# Side-chain replacements in a nanobody against PspE

The target was the thiosulfate sulfurtransferase PspE from Eubacteriales.

Target sequence: MEFETISPREIDAYLFREGYVVIDLREPREFRKLHLKGAVCIPYEQLEEGVRFLRNQILILYCERGGTSLMAARELSEKGYRVKTMIGGIQAYQGRNSESYIGGGT

Starting nanobody, numbered sequentially along the chain: QVQLVETGGGLVQPGGSLRLSCTASGFTFSGFMVTWYRQAPGKQRELVAVIITNDGSTNYTDSVRGRFTISRDNTKNMVYLQMNSLKPEDTAVYYCNVVFGESWGQGTQVTVSS

Co-folded model of the target and the binder:
């Protein structure tokens, strides 16, 4: 099954869209420092277990720089998931829909 | 370090109900996928229910669908499992975890017996 790559400019359209789940593949520590609003943290090592209950959703993956999420998108697509991945990861994101759960040190 | 605490287990007759609670210290559930697992003696842990705390989306393994309801209260940093119509095969230690979780709590024992 094929998957789509998307640019950082495009991800805002999916963050709160019904039928889509935006997934941050990084570790919880990095997620808490900065993540896209509406994203759910599922580290890559646990991704296969975490998405088994999301088969009816379109999965939008991102990571730090895009490498891991591209690999994950290929893997999940081969297993029949509908998947997109953001090129450049959160490092390339310049929009207004990021947030931090860690105060002070932002 | 994330520490998870499960409560609400007990002994109940078939057809009865229990409500399990999950909380974490040093961690906020909002933004994460939280799961309930169970482990019966001599068996591997199995997924029971999952919630995406952001939008409240849920899913369940087939054996509990329609009987169990996972929910969250982000303001209290709590996740719950309402278990209705309990059967002897639901007997297990129940654990909550986040998908990334590297440690497990003590769990809470649920025993369904006549």
């Amino acid at each position: 099954m094929e998957f789509e790559t998307i640019s950082p400019r495009e991800i805002d359209a999916y963050l709160f869209r019904e039928g889509y789940v935006v997934i941050d593949l990084r570790e919880p520590r990095e997620f808490r420092k900065l993540h896209l609003k509406g994203a759910v943290c599922i580290p890559y090592e646990q991704l296969e277990e975490g998405v088994r209950f999301l088969r009816n959703q379109i999965l939008i993956l991102y990571c730090e720089r895009g490498g891991t999420s591209l690999m994950a998108a290929r893997e999940l697509s081969e297993k029949g998931y509908r998947v997109k991945t953001m090129i450049g990861g959160i490092q390339a994101y310049q929009g207004r829909n990021s947030e931090s759960y860690i105060g002070g040190g932002t | 370090q994330v520490q998870l605490v499960e409560t609400g287990g007990g002994l109940v007759q078939p057809g009865g109900s229990l409500r399990l609670s999950c909380t974490a210290s040093g961690f906020t559930f909002s933004g994460f996928m939280v799961t309930w697992y169970r482990q019966a003696p001599g068996k591997q842990r199995e997924l029971v229910a999952v919630i995406i705390t952001n939008d409240g989306s849920t899913n369940y393994t087939d054996s509990v669908r329609g009987r169990f309801t996972i929910s969250r209260d982000n303001t209290k940093n709590m996740v719950y499992l309402q278990m209705n119509s309990l059967k002897p095969e639901d007997t297990a230690v129940y654990y909550c975890n986040v998908v990334f979780g590297e440690s497990w709590g003590q769990g809470t024992q649920v025993t369904v017996s006549s």

All structures here were modelled, and every effect on binding is a prediction rather than a measurement.

## 1. Gly31Asn and Asn59Gly

The starting design served as the reference. Its Gly31, in CDR1, formed a backbone-to-backbone hydrogen bond with target Cys41, while Asn59, in CDR2, lay against target Phe53 and hydrogen-bonded to its backbone. With both replaced, the modelled interface deteriorated sharply, and no reliable pose emerged. Crowding at position 31 or loss of the Asn59 side chain could have been responsible.

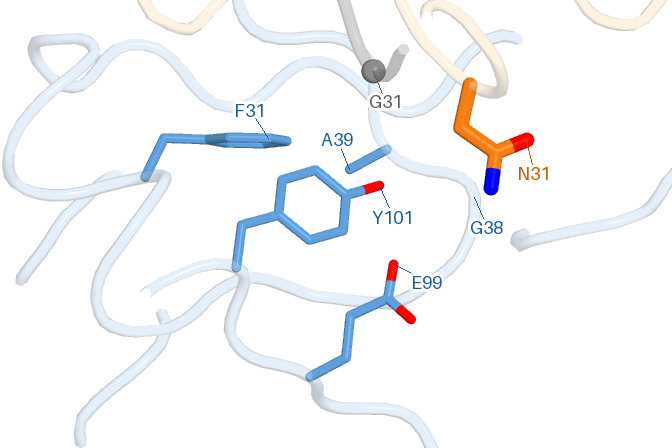
Gly31Asn near target Phe31, Gly38 and Ala39, with the old residue gray, the new one orange and the target blue. Each close-up shows one of several predicted models, with close polar atoms joined by dashes; the description keeps to bonds found in a majority of the models.

## 2. Gly31Arg and Ile52Pro

Gly31 was replaced together with Ile52, a CDR2 residue resting on target Val21, Val40 and Leu54. This variant was predicted to bind far more weakly and could not be placed with confidence. Arginine may have been too bulky, or proline may have distorted CDR2.

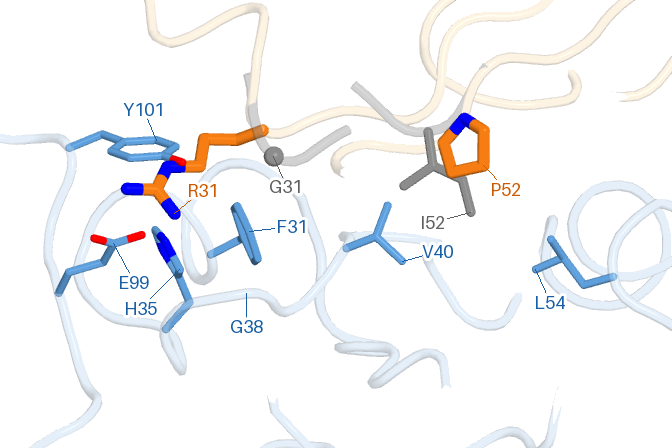
Gly31Arg and Ile52Pro, overlaid on the reference pose near target Phe31, Val40 and Leu54.

## 3. Asn59Ser and Phe100Tyr

Asn59 contacted target Phe53, and Phe100, in CDR3, lay against target Pro28 and Pro43. The modelled interaction became weaker. Ser59 only grazed Phe53, while Tyr100 met target Ile42, Pro43 and Gln46. The shorter reach of serine was a plausible cause, although the replacements were not separated.

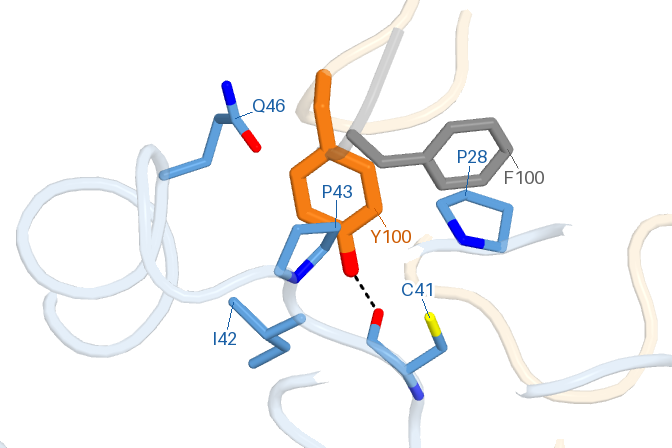
Phe100Tyr with target Pro28, Ile42, Pro43 and Gln46.

## 4. Ile52Trp

Tryptophan replaced the isoleucine that touched target Val21, Val40 and Leu54. Predicted binding was much weaker, with no dependable pose. Both residues are hydrophobic, so the size and shape of the indole ring were the likely problem.

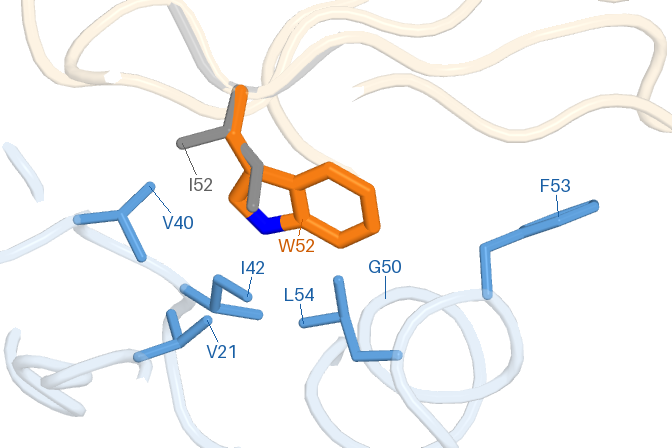
Ile52Trp, overlaid on the reference pose near target Val21, Val40 and Leu54.

## 5. Met33Trp

Met33, in CDR1, rested on target Ile42 and Gly50. Its replacement made the modelled interface far worse and left the pose uncertain. A rigid double ring probably could not fit where flexible methionine had.

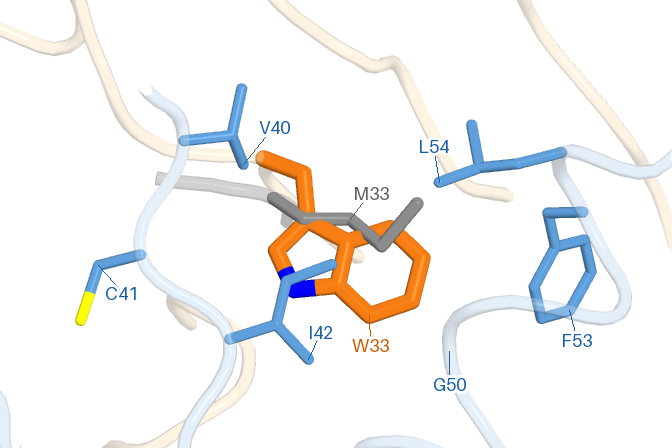
Met33Trp near target Ile42, Gly50 and Phe53.

## 6. Ile52Leu and Phe100Tyr

Ile52 touched target Val21, Val40 and Leu54, and Phe100 touched target Pro28 and Pro43. The variant was predicted to bind more tightly and became the reference.

Leu52 kept Val21 and Leu54, while Tyr100 kept both prolines and added target Gln46. These conservative replacements may have refined the fit enough to offset lost contacts with target Val40, Ile42 and Ala39. Tyr100 had also appeared in the weaker variant 3, so it did not guarantee improvement.

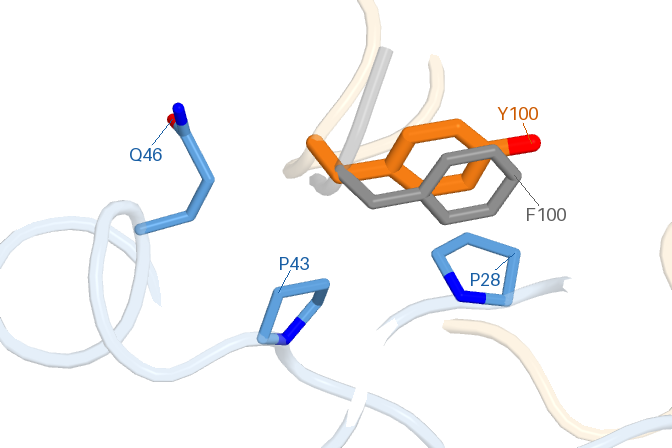
Phe100Tyr with target Pro28, Pro43 and Gln46.

## 7. Asn54Tyr and Tyr100Met

Asn54, in CDR2, hydrogen-bonded to the backbone of target Gly38, and Tyr100 covered target Pro28, Pro43 and Gln46. The modelled interaction became much weaker, and no convincing pose was found. A large ring so near the target backbone may have clashed, though methionine could also have contributed.

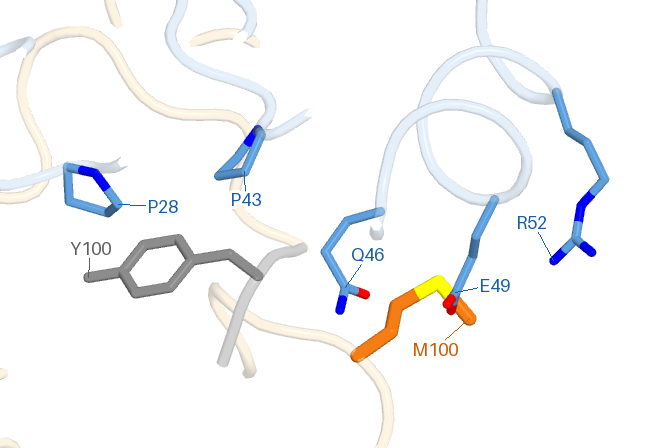
Tyr100Met, overlaid on the reference pose near target Pro28, Pro43 and Gln46.

## 8. Leu52Phe and Val99Gly

Leu52 lay on target Val21 and Leu54, and Val99, in CDR3, on target Gln46 and Gly50. Replacing both caused a large deterioration in the modelled interface. The pose shifted, Phe52 retained only Leu54, and Gly99 merely brushed target Pro43. Extra bulk at one site and missing bulk at the other may both have spoiled the fit.

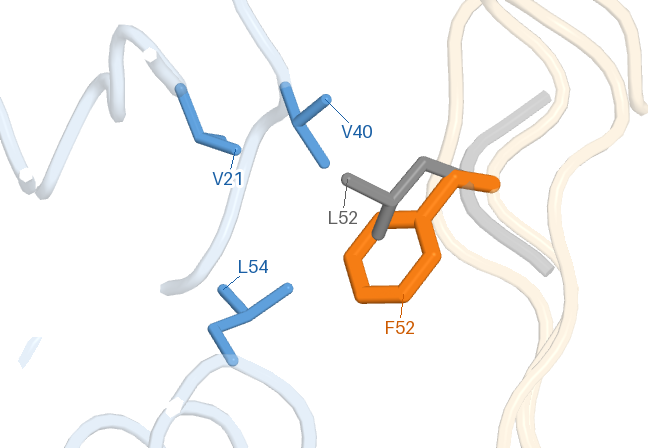
Leu52Phe with target Val21, Val40 and Leu54.

## 9. Ser57Arg

Ser57, in CDR2, had no consistent contact with the target. With arginine there, the modelled interaction grew stronger, and this variant became the reference. Arg57 hydrogen-bonded to target Gln57 and to the backbone of target Tyr20. Its long side chain, tipped with hydrogen-bond donors, apparently reached partners that serine could not.

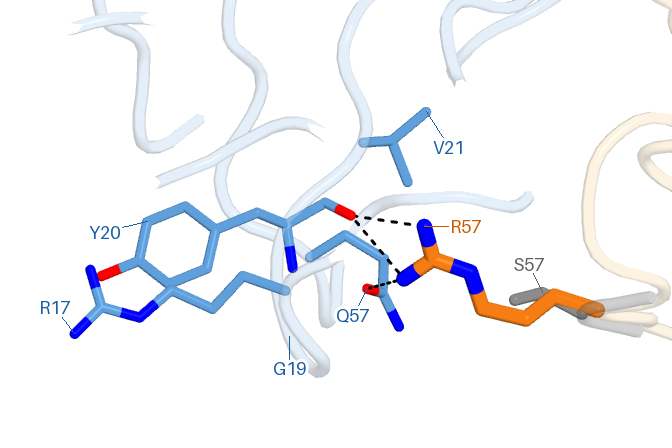
Ser57Arg with target Tyr20, Val21 and Gln57.

## 10. Arg57Ser and Tyr100Ile

Arg57 bonded to target Tyr20 and Gln57, while Tyr100 now rested only on target Gln46. The variant was predicted to bind more weakly. Ile100 touched target Pro28 and Pro43 and made a backbone hydrogen bond to Gln46, but Ser57 had no lasting partner. Given variant 9, losing the arginine probably explained at least part of the decline.

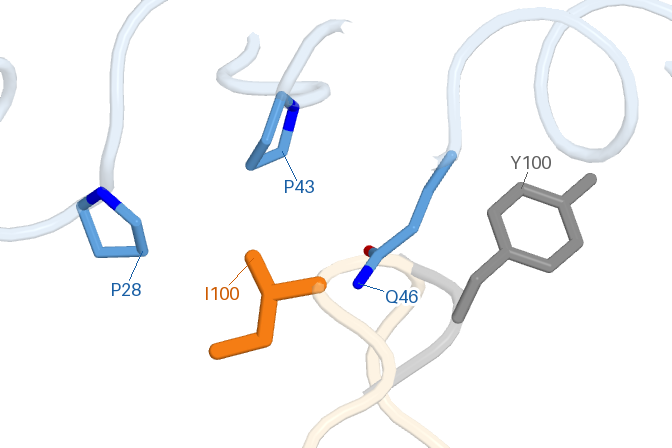
Tyr100Ile near target Pro28, Pro43 and Gln46, with the reference overlaid on the new pose.

## 11. Gly31Tyr and Leu52Gln

Gly31 paired with the backbone of target Cys41, and Leu52 contacted target Val21 and Leu54. The modelled interface deteriorated severely, leaving no trustworthy pose. Tyrosine may have obstructed the backbone pairing, and polar glutamine was probably ill suited to the hydrophobic patch.

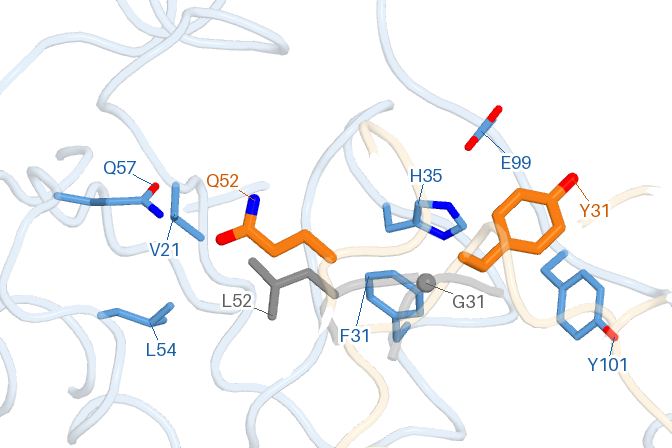
Gly31Tyr and Leu52Gln near target Val21, Phe31 and Leu54.

## 12. Phe27Tyr

Phe27, in CDR1, lay against target Arg32. Adding a hydroxyl group weakened the modelled interaction. Tyr27 still touched Arg32, so the contacts did not explain the difference.

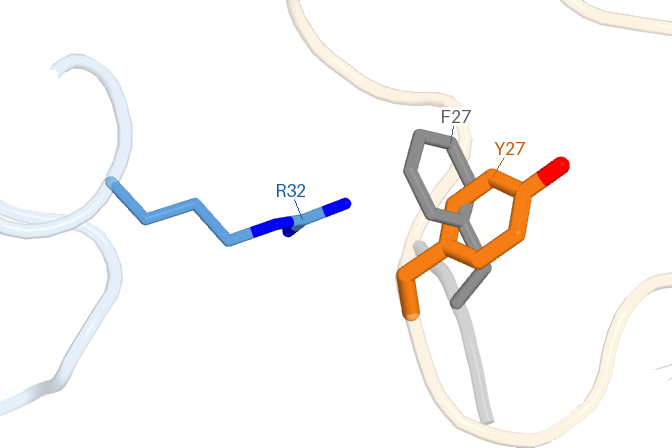
Phe27Tyr with target Arg32.

## 13. Asn54Pro and Tyr100Arg

Asn54 bonded to the backbone of target Gly38 and touched target Val40, while Tyr100 contacted target Gln46. This variant was predicted to bind far more tightly and became the reference.

Pro54 nestled against Gly38 and Val40. Arg100 lay along target Pro28 and Pro43 and hydrogen-bonded to target Thr106. Binder Met33 and Thr35 gained contact with target Phe53, and binder Ser30 with target Tyr101. Binder Asn59 lost its bond to Phe53, and binder Phe32 lost target Phe31 and Arg32.

Proline may have stiffened CDR2, and arginine offered both a nonpolar stem and a polar tip. Neither was tested alone, so the gain belonged to the pair.

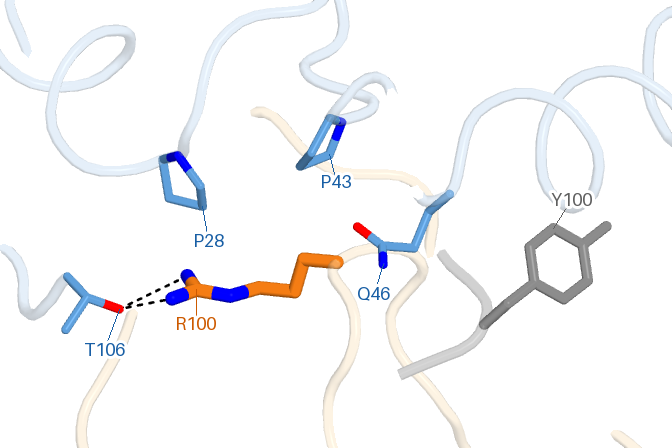
Tyr100Arg near target Pro28, Pro43 and Thr106, with the previous reference overlaid on the new pose.

## 14. Gly101Lys

Gly101, in CDR3, made only glancing contact with target Gln46. Lysine made the modelled interaction much weaker. It scarcely touched Gln46 or target Glu49. Despite some new contacts elsewhere, binder Met33 and Thr35 lost target Phe53, and binder Val99 lost Glu49. The loop may have needed glycine's compactness or backbone freedom.

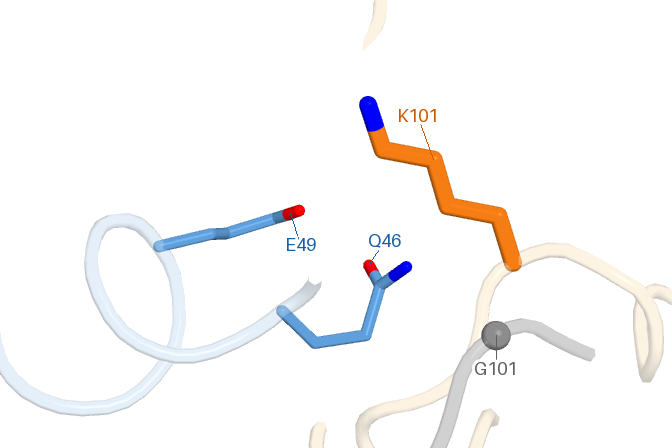
Gly101Lys with target Gln46 and Glu49.

## 15. Gly31Leu and Arg100Tyr

Gly31 bonded to target Cys41, and Arg100 engaged target Pro28, Pro43 and Thr106. Far weaker binding was predicted, and the pose was unresolved. Tyrosine had been accommodated at position 100 before, so suspicion fell mainly on Leu31, although losing arginine may also have mattered.

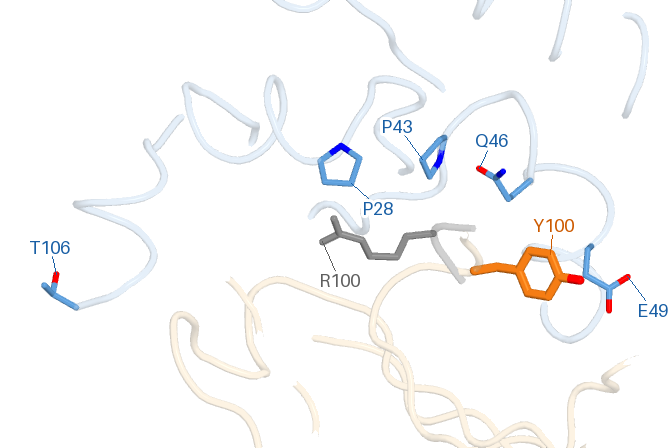
Arg100Tyr near target Pro28, Pro43 and Thr106.

## 16. Phe32Leu

Phe32, in CDR1, rested on target Pro28 and Cys41. With leucine, the modelled interface deteriorated greatly. Leu32 reached only Cys41. Binder Met33 and Thr35 again lost target Phe53, and binder Val99 lost target Glu49. The aromatic ring probably spanned the site and helped seat the binder.

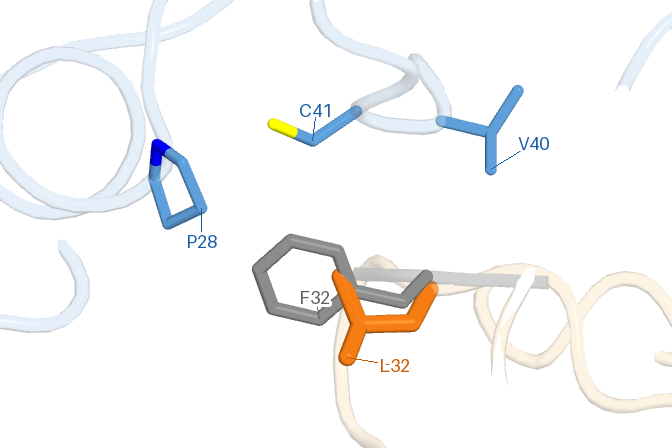
Phe32Leu with target Pro28, Val40 and Cys41.

## 17. Phe32Met and Arg100Phe

Phe32 touched target Pro28 and Cys41, while Arg100 touched target Pro28, Pro43 and Thr106. The variant was predicted to bind more weakly. Met32, like leucine, reached only Cys41. Phe100 covered both prolines and target Gln46 but lacked the bond to Thr106. Either loss could have contributed.

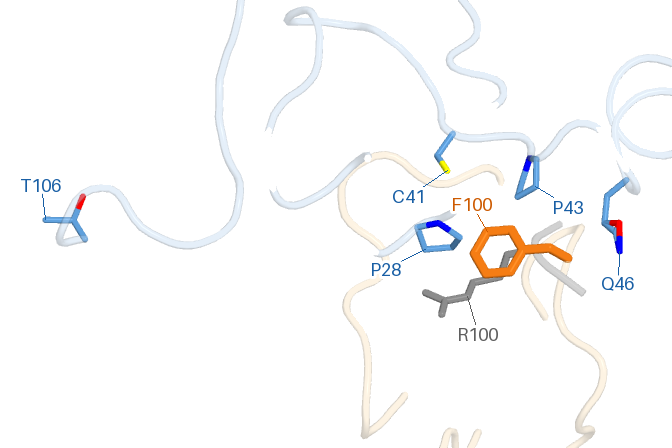
Arg100Phe with target Pro28, Pro43, Gln46 and Thr106.

## What the target wants from a binder

Variant 13 was the best design, carrying Ile52Leu, Asn54Pro, Ser57Arg and Phe100Arg relative to the start. It was predicted to bind far more tightly than the starting nanobody, with a confidently modelled interface.

Final sequence: QVQLVETGGGLVQPGGSLRLSCTASGFTFSGFMVTWYRQAPGKQRELVAVILTPDGRTNYTDSVRGRFTISRDNTKNMVYLQMNSLKPEDTAVYYCNVVRGESWGQGTQVTVSS

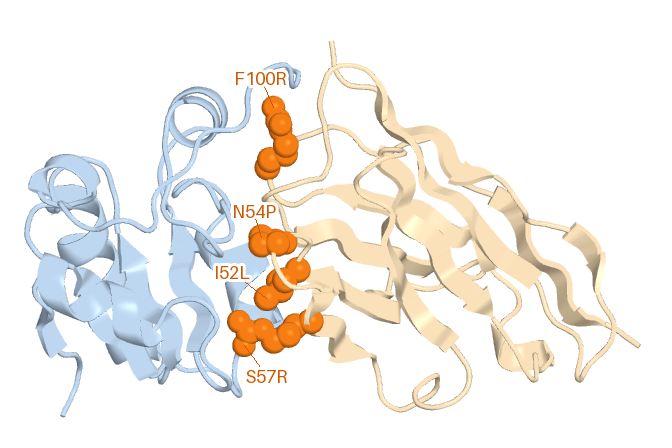
The final complex, with the target pale blue, the binder pale orange and the replaced side chains as orange spheres.

The predictions favored a closely fitted, largely hydrophobic center. Binder Gly31 paired with the backbone of target Cys41, aromatic Phe32 spanned target Pro28 and Cys41, and flexible Met33 lay among target Ile42, Gly50, Phe53 and Leu54. Binder Thr35, Leu47 and Val50 also met Phe53. Position 52 suited a medium aliphatic side chain, such as leucine, against target Val21 and Leu54.

Around this center, the models favored long hydrogen-bond donors: Arg57 reaching target Tyr20 and Gln57, and Arg100 reaching target Thr106. The latter was favored in combination with compact Pro54 against target Gly38 and Val40.

Single replacements argued against tryptophan at binder positions 33 and 52, leucine at 32, lysine at 101 and tyrosine at 27. Every variant that replaced Gly31 lacked a reliable pose, so the predictions also favored keeping that glycine, although it was never changed alone.